The target is a bacterial uroporphyrin-III C-methyltransferase.

Target sequence: MALRVKRVYEEPGEDDGYRVLVDRVWPRGLSRERARLSEWRKELAPSGELRKWFGHRPERWEEFKERYRRELEESGGLEGLRELARRAERENVTLLFGAKDAEHNNARALAEFAAGGEP

Starting nanobody, numbered sequentially like the target: QVQLVESGGGMVQPGGSLRLSCAASGFTFSNYSMSWVRRAPGKGPEWVSTIFPPKNLTSYAESVEGRFTISRDNAKNTLYLQMNSLKPEDTALYYCAKLELKNNIVRPGYWGQGTQVTVSS

Predicted structure:
């Protein structure tokens, strides 16, 4: 049982377990039927303002994570992440994201917050 | 490099209490989520509790919630598990674990040799 990260456009698999979309905006070109989500947790997504500021610019990644963590702390979103991490101890939980950059996205950031690490 | 050393186990009667400690070194302790995991005889690993930085949010397995308390002292690089109202089914080798994200999976990446807890009359 683990907390996992996967791009939402990849094929759903049995090992995905509880599938959670953590984007604010629905992924373009993907039907709800094909996404096979267990849950859509918009409140775990970064704010629209932060997303636009980040703009898929990897050089802003460290600051993006710091601001995102702060947003979650202020909103109570860290409790939601804790709930998903607790669930991941009993069944697989997959955080899904739409962005093309597999290394610098909101789901990756959430997984890092759950594990810890240098900002 | 990363070292985790568990201590504080022992033999206790049902209803008793123990406090486990885990001395951590080789990483910035305060920045990482830490877990307790236990392994009963003949069983696979069972997650017990996790503590998340920086505000020390905690989470517990249903089997221990209300009886066990995870805490940390960042100044001493030490993780704790206070175990109250112990039951025979709590008998296990208890491991302190440092979580990591590797290959898009969050899981224990490092753990110590464990400390034995035995609950029996």
């Amino acid at each position: 049982m683990a907390l996992r990260v996967k791009r939402v456009y990849e094929e759903p698999g049995e090992d995905d377990g509880y599938r959670v979309l953590v984007d604010r905006v629905w992924p373009r070109g993907l039907s709800r039927e094909r996404a096979r989500l267990s849950e859509w947790r918009k409140e775990l997504a970064p704010s629209g303002e932060l997303r636009k500021w980040f703009g898929h610019r990897p050089e802003r990644w460290e600051e993006f994570k710091e601001r995102y963590r702060r947003e979650l702390e202020e909103s109570g979103g860290l409790e939601g992440l804790r709930e998903l991490a607790r669930r991941a101890e009993r069944e697989n939980v997959t955080l899904l994201f739409g962005a093309k950059d597999a290394e610098h996205n909101n789901a990756r950031a959430l997984a890092e917050f759950a594990a810890g690490g240098e900002p | 490099q990363v070292q985790l050393v568990e201590s504080g186990g022992g033999m206790v009667q049902p209803g008793g209490s123990l406090r486990l400690s885990c001395a951590a070194s080789g990483f910035t302790f305060s920045n990482y989520s830490m877990s307790w995991v236990r392994r009963a005889p003949g069983k696979g690993p069972e997650w017990v509790s996790t503590i998340f930085p920086p505000k020390n949010l905690t989470s517990y397995a249903e089997s221990v919630e209300g009886r066990f308390t995870i805490s940390r002292d960042n100044a001493k690089n030490t993780l704790y598990l206070q175990m109250n109202s112990l039951k025979p089914e709590d008998t296990a080798l208890y491991y302190c674990a440092k979580l990591e994200l590797k290959n898009n999976i969050v899981r224990p990446g490092y753990w110590g040799q464990g400390t034995q807890v035995t609950v029996s009359s």

All the structures and binding outcomes here are computed predictions rather than measurements.

## Mutant 1: Thr28→His

Swap in Thr28→His and the binder is predicted to bind much like the starting design. Thr28, in CDR1, hydrogen-bonds to Glu118 in the target's C-terminal tail. Histidine keeps a hydrogen bond to that glutamate and adds one through its own backbone, but the extra contact brings no evident benefit. The starting design remains the best design so far.

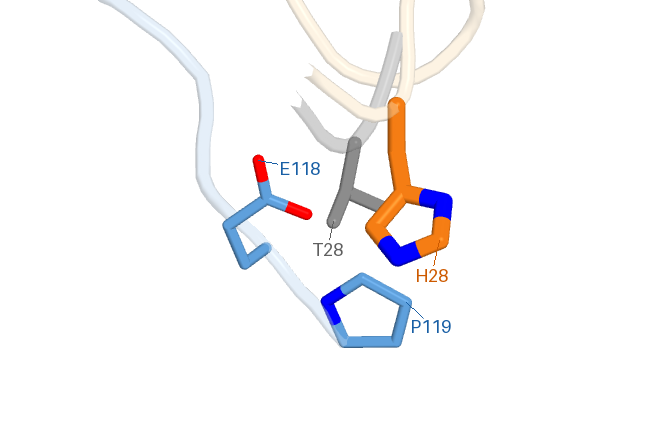
Thr28→His near target Glu118 and Pro119, with the old side chain in gray, the new one in orange and target residues in blue. Each close-up shows one of several predicted models, with close polar atoms joined by dashes; the description keeps to bonds found in a majority of the models.

## Mutant 2: Thr50→Asn and Val106→Leu

As long as Thr50→Asn and Val106→Leu are included, the binder is expected to fall far behind the best design so far. In CDR2, Asn50 hydrogen-bonds to target Glu89, which threonine only grazes. In CDR3, Leu106 keeps valine's contacts with target Leu3 and Ala115 but trades Ala111 for Ala114. Binder Thr28 and Leu99 also lose their contacts. The longer leucine may fit poorly, though either replacement could be responsible. Neither is kept.

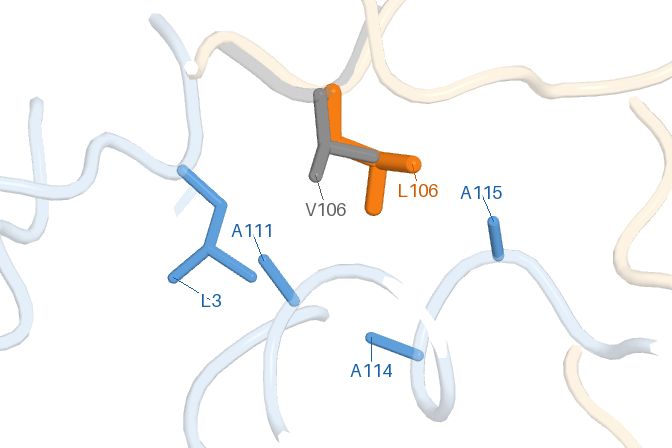
Val106→Leu with target Leu3, Ala111, Ala114 and Ala115.

## Mutant 3: Ser33→Phe

The binder is changed by Ser33→Phe, and what follows for predicted binding is severe impairment. Ser33, in CDR1, hydrogen-bonds to the target backbone at Ala114 and Ala115 and nestles against Ala115. Phenylalanine gives all this up and merely rests on Ala114. Its ring probably prevents the close approach those bonds require, so serine stays.

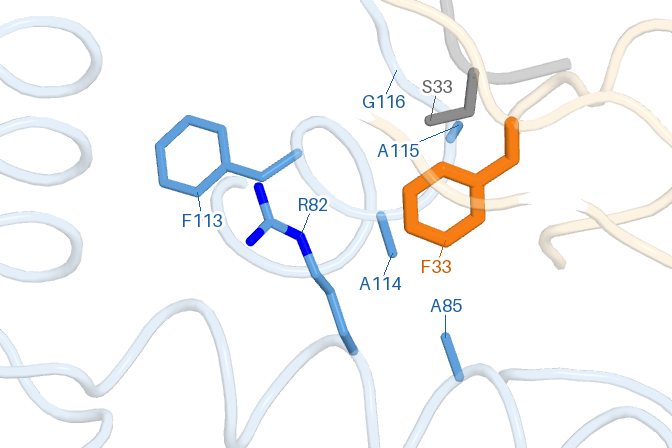
Ser33→Phe with target Arg82, Ala85 and Phe113 through Gly116.

## Mutant 4: Lys55→Gly

Swap in Lys55→Gly and predicted binding ends up level with the best design so far. Neither residue makes a lasting contact with the target from this CDR2 position, which may be why removing the side chain matters so little. Lysine is retained.

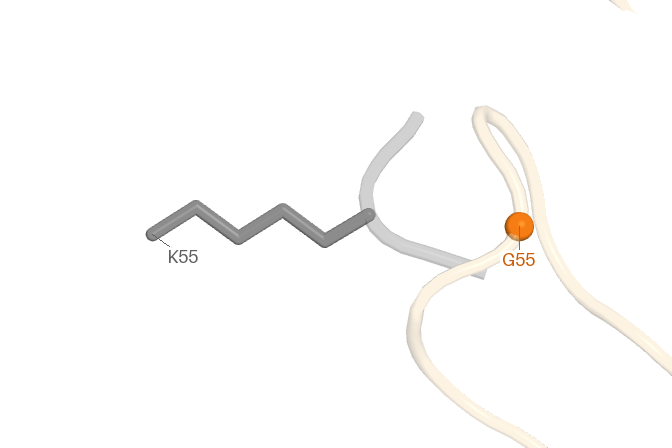
Lys55→Gly, with the old binder laid onto the new pose and no target residue near enough to draw.

## Mutant 5: Tyr32→Ser and Ser59→Tyr

With Tyr32→Ser and Ser59→Tyr included, the binder is predicted to do far worse than the best design so far. Beforehand, Tyr32 in CDR1 lies across target Gly116 and Gly117, while Ser59 in CDR2 touches target Arg82. The mutant cannot be placed reliably on the target, so its contacts cannot tell us whether losing one ring or gaining the other does the harm. Both replacements are dropped.

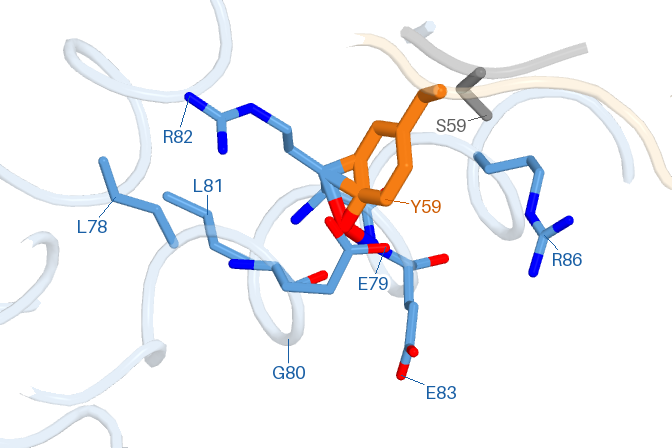
Ser59→Tyr with target Leu78, Arg82, Arg86 and their neighbors.

## Mutant 6: Phe52→His and Pro53→His

The binder is changed by Phe52→His and Pro53→His. What follows is a large enhancement of predicted binding. In CDR2, Phe52 rests against target Arg82, Ala85 and Ala114, whereas His52 meets Arg86 and hydrogen-bonds to Glu89. Pro53 has no stable partner, but His53 lies against target Glu118 and bonds to its backbone.

CDR1 adjusts too: binder Asn31 moves its backbone bond from target Gly117 to Glu118, while binder Thr28 and Ser33 lose their bonds to target Glu118 and Ala114, respectively. Histidine offers both a flat ring and hydrogen-bonding nitrogens, which plausibly suits this charged surface. The gain belongs to the pair, and both are carried forward.

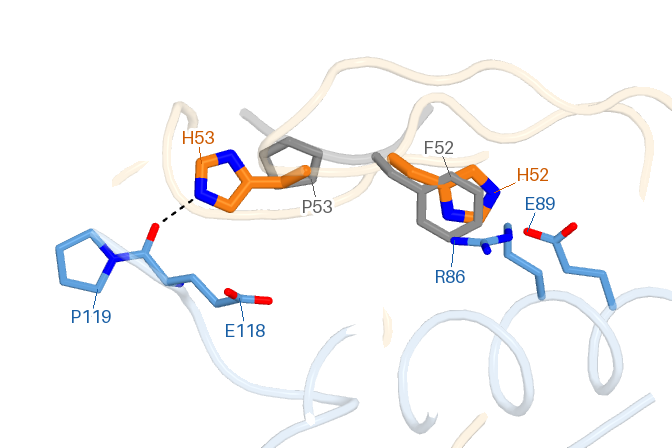
Phe52→His and Pro53→His with target Arg86, Glu89, Glu118 and Pro119, the old binder laid onto the new pose.

## Mutant 7: Asn31→Arg and Leu99→Ile

Swap in Asn31→Arg and Leu99→Ile and the prediction is a much weaker binder. Arg31, in CDR1, forms a salt bridge with target Glu118 in place of asparagine's backbone bond. Ile99, in CDR3, hardly reaches target Ala115, against which leucine packs. Binder Tyr32 and His53 also lose their bonds to the target backbone. The new charge pair apparently cannot repay these losses, and the mutant is set aside.

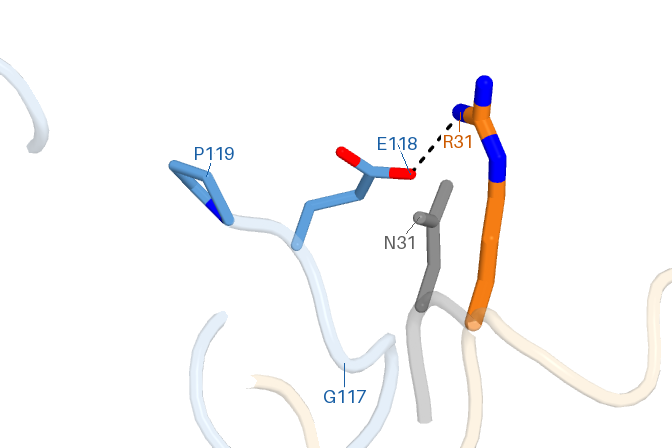
Asn31→Arg with target Gly117, Glu118 and Pro119.

## Mutant 8: Tyr32→Ala and Leu101→Trp

As long as it carries Tyr32→Ala and Leu101→Trp, the binder is expected to greatly underperform the best design so far. In that design, Tyr32 covers target Gly116 and Gly117 and bonds to the latter's backbone, while Leu101 in CDR3 sits on target Arg108, Ala111 and Glu112. No dependable arrangement emerges for the mutant. Tryptophan may crowd the target helix, but its effect cannot be separated from the loss of tyrosine. Neither replacement is kept.

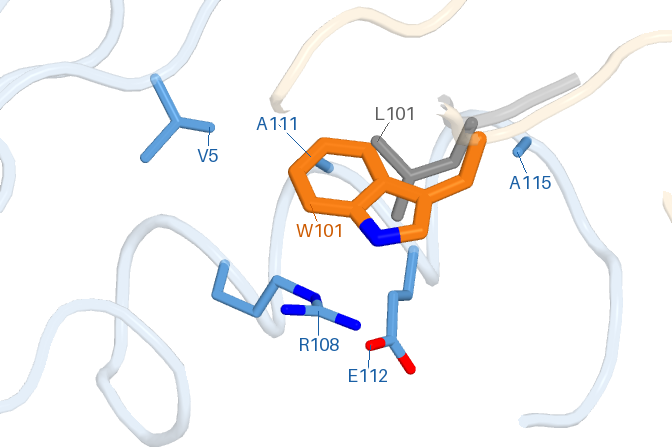
Leu101→Trp with target Val5, Arg108, Ala111, Glu112 and Ala115.

## Mutant 9: Val106→Ile

The binder is changed by Val106→Ile, and predicted binding drops sharply. Val106 pairs its backbone with target Leu3 and fits its side chain among Leu3, Ala111 and Ala115. With isoleucine, the binder's position becomes uncertain. Since only a methylene group is added, the space is probably tight, a reading consistent with the leucine in mutant 2. Valine stays.

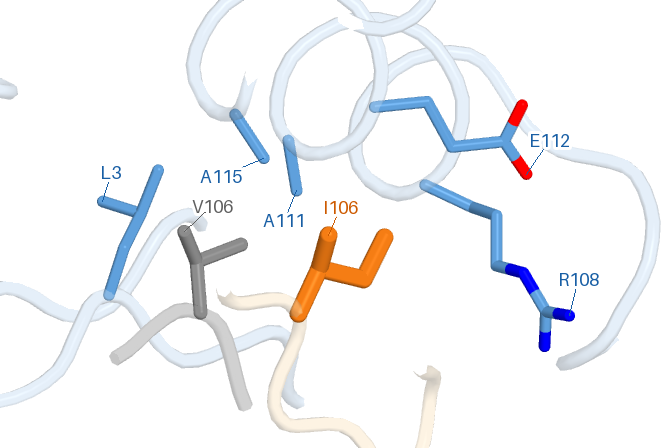
Val106→Ile with target Leu3, Arg108, Ala111, Glu112 and Ala115.

## Mutant 10: Pro54→Ile

Swap in Pro54→Ile and the binder ends up stronger in the prediction. Pro54, in CDR2, contacts target Arg82, whereas isoleucine reaches Arg69, Leu78 and Phe113. Covering the nonpolar leucine and phenylalanine with a branched hydrocarbon is a likely source of the gain.

The binder also shifts on the target. Its Asn31 leaves target Glu118 and bonds to the Gly117 backbone again, while its Tyr32 gains hydrogen bonds to Glu118. Ile54 joins the two histidines in the best design so far.

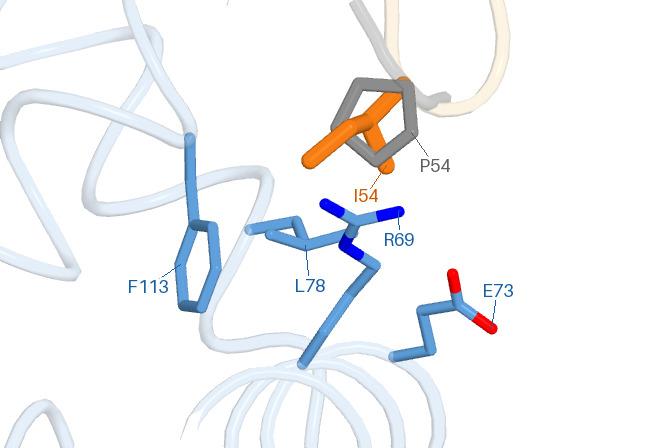
Pro54→Ile with target Arg69, Glu73, Leu78 and Phe113, the old binder laid onto the new pose.

## Mutant 11: Thr28→Ser and Leu99→Asn

With Thr28→Ser and Leu99→Asn included, the binder is predicted to trail the best design so far by a wide margin. Thr28 now only brushes target Glu118, so serine has little to lose. Asn99 gives up leucine's packing against target Ala115, and binder Tyr32 and Ser59 lose hydrogen bonds to target Glu118 and Arg82, respectively. Together with mutant 7, this suggests that Leu99 matters, although neither mutant isolates it. Both replacements are discarded.

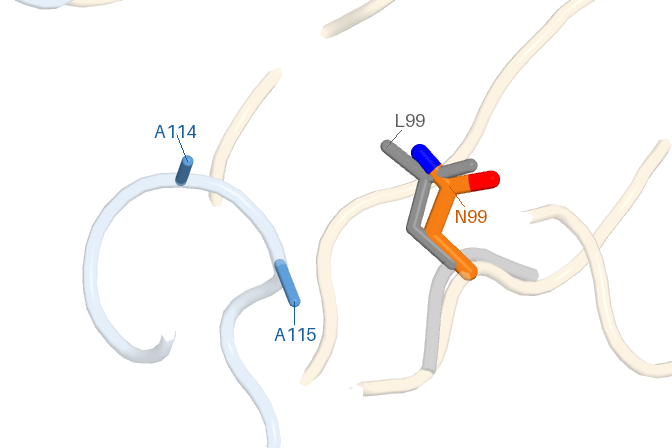
Leu99→Asn with target Ala114 and Ala115.

## Mutant 12: His52→Phe and His53→Ser

The binder is changed by His52→Phe and His53→Ser, with no net effect on predicted binding. In the shifted pose, His52 bonds to the target backbone at Ala114, and His53 does so at Glu112, Phe113 and Gly116. Phe52 instead packs against target Arg82, Ala85 and Ala114, while Ser53 makes only glancing contact. Nonpolar packing may offset the lost bonds. The histidines are kept, but they seem replaceable once Ile54 is present.

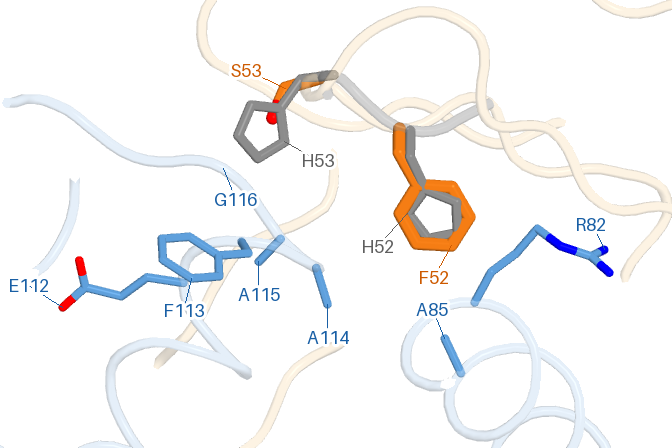
His52→Phe and His53→Ser with target Arg82, Ala85 and Glu112 through Gly116.

## Mutant 13: Leu101→Ile

Swap in Leu101→Ile and the binder's modelled affinity ends up about equal to that of the best design so far. Isoleucine preserves the packing against target Arg108 and Ala111 and adds Glu112, while binder Ile54 loses touch with target Leu78. Position 101 appears to accept another nonpolar side chain of the same size. Leucine remains.

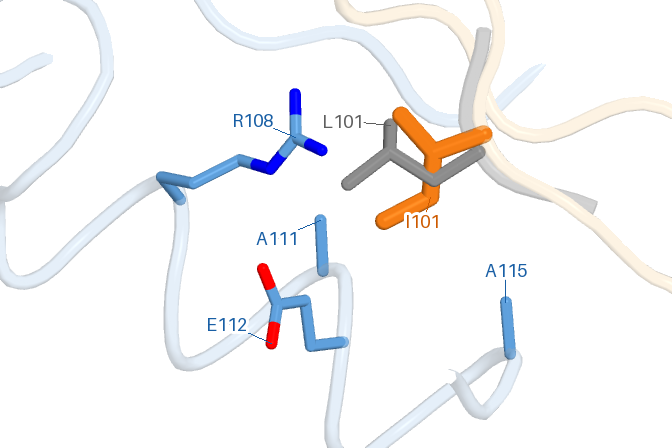
Leu101→Ile with target Arg108, Ala111, Glu112 and Ala115.

## Mutant 14: Thr50→His and Leu101→Glu

As long as Thr50→His and Leu101→Glu are included, binding is expected to be far weaker than in the best design so far. There, Thr50 scarcely meets target Glu89, and Leu101 lies against target Arg108 and Ala111. The mutant has no trustworthy placement to compare. Glutamate would bring charge to a nonpolar contact near target Glu112, but the larger histidine could also be at fault. Neither goes forward.

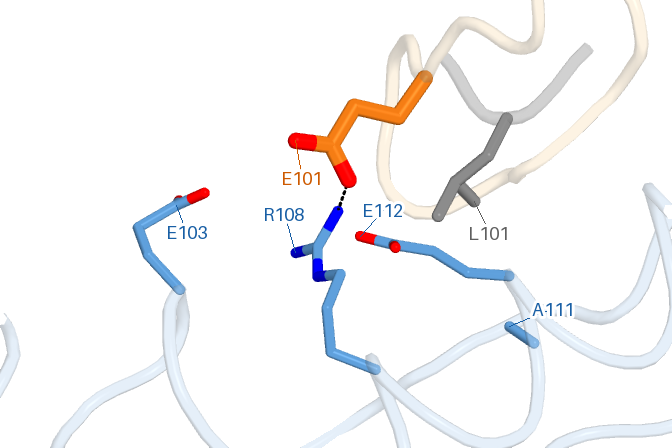
Leu101→Glu with target Glu103, Arg108, Ala111 and Glu112.

## Mutant 15: Asn31→Trp and Leu101→Gln

The binder is changed by Asn31→Trp and Leu101→Gln. What follows is a large loss of predicted binding. The replacements affect Asn31, which bonds to the backbone of target Gly117, and the leucine that covers target Arg108 and Ala111. The new complex is too uncertain to explain the result. Glutamine may be too polar, tryptophan too bulky, or both, and the pair is dropped.

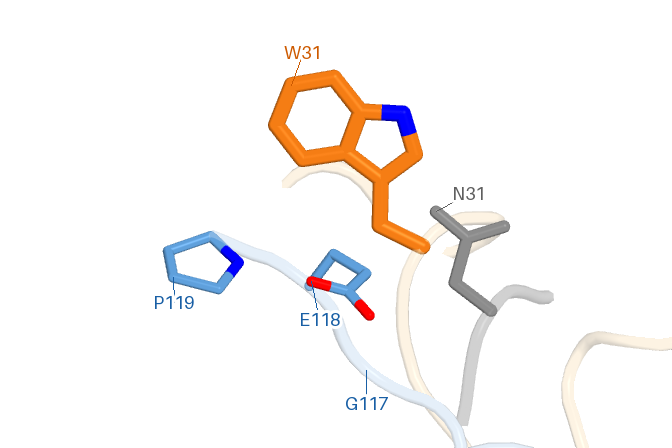
Asn31→Trp with target Gly117, Glu118 and Pro119.

## Mutant 16: Thr28→His and Tyr32→Ser

Swap in Thr28→His and Tyr32→Ser and the binder is predicted to roughly match the best design so far. His28 loses threonine's faint contact with target Glu118. Ser32 only skims target Ala115 and Gly116, giving up tyrosine's packing along the tail and its bonds to Glu118. New contacts may compensate, as binder Leu101 reaches target Glu112 and binder Arg107 reaches target Ala2. This tolerance casts suspicion on Ser59→Tyr in mutant 5, although the background differs. Neither replacement is adopted.

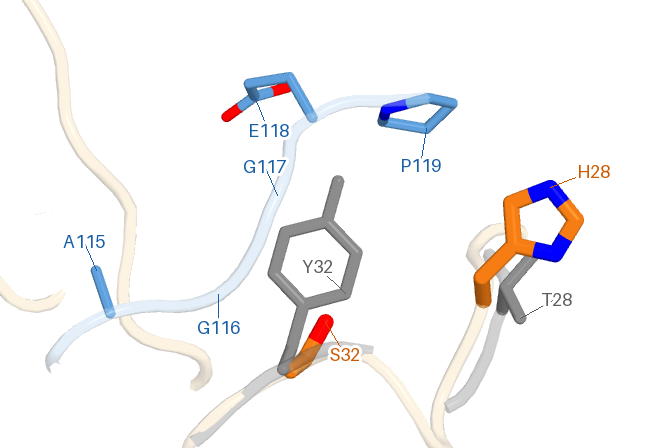
Tyr32→Ser and Thr28→His with target Ala115 through Pro119.

## Mutant 17: Lys55→His

With Lys55→His included, the binder is expected to track the best design so far closely. Lys55 now lies against target Glu73 and Leu78. Histidine stays against Glu73 and hydrogen-bonds to it, but both it and binder Ile54 lose contact with target Leu78. The trade appears even, and lysine stays.

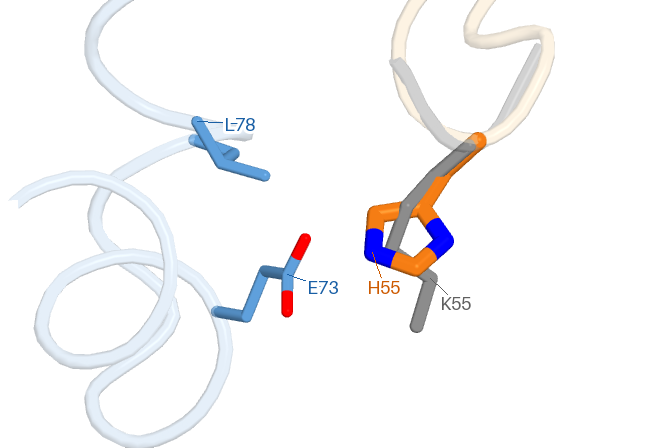
Lys55→His with target Glu73 and Leu78.

## What this target wants

The best design overall is mutant 10, which carries Phe52→His, Pro53→His and Pro54→Ile. It is predicted to bind far better than the starting nanobody, and its interface is modelled with confidence.

Final sequence: QVQLVESGGGMVQPGGSLRLSCAASGFTFSNYSMSWVRRAPGKGPEWVSTIHHIKNLTSYAESVEGRFTISRDNAKNTLYLQMNSLKPEDTALYYCAKLELKNNIVRPGYWGQGTQVTVSS

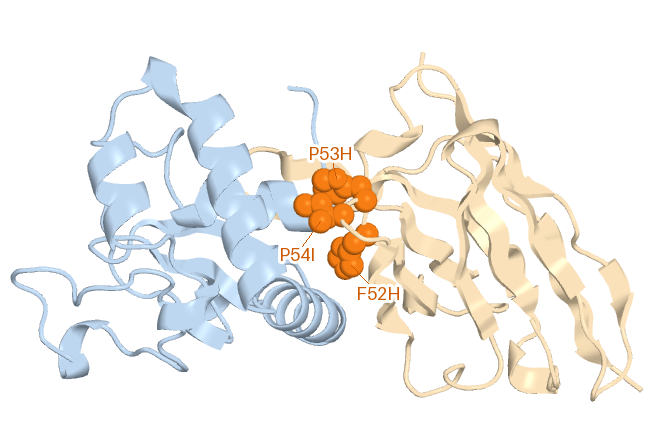
The whole final complex, with the target in pale blue, the binder in pale orange and the side chains that differ from the start as orange spheres.

In CDR2, the predictions favor a nonpolar side chain such as isoleucine at 54, facing target Leu78 and Phe113. Histidines at 52 and 53 can bond to the target backbone, though phenylalanine and serine serve about as well alongside Ile54. Binder residues 57 to 60, with framework Trp47 and Glu65, cover the target helix bearing Arg82 and Arg86, but none is tested alone.

Around target Ala111 to Ala115, the predictions favor a close fit from the binder: small, hydrogen-bonding serine at 33, valine at 106, leucine or isoleucine at 101, and probably leucine at 99. Backbone bonds from binder Asn104 and Val106 to target Val5 and Leu3 hold CDR3 alongside the target's strand. Binder positions 28 and 55 are more forgiving, as is 32 in the final pose.

The clearest thing to avoid is extra bulk at binder positions 33 and 106. Paired replacements also argue, less firmly, against large residues at 31 and 59, replacing Thr50, and polar, charged or very large side chains at 101.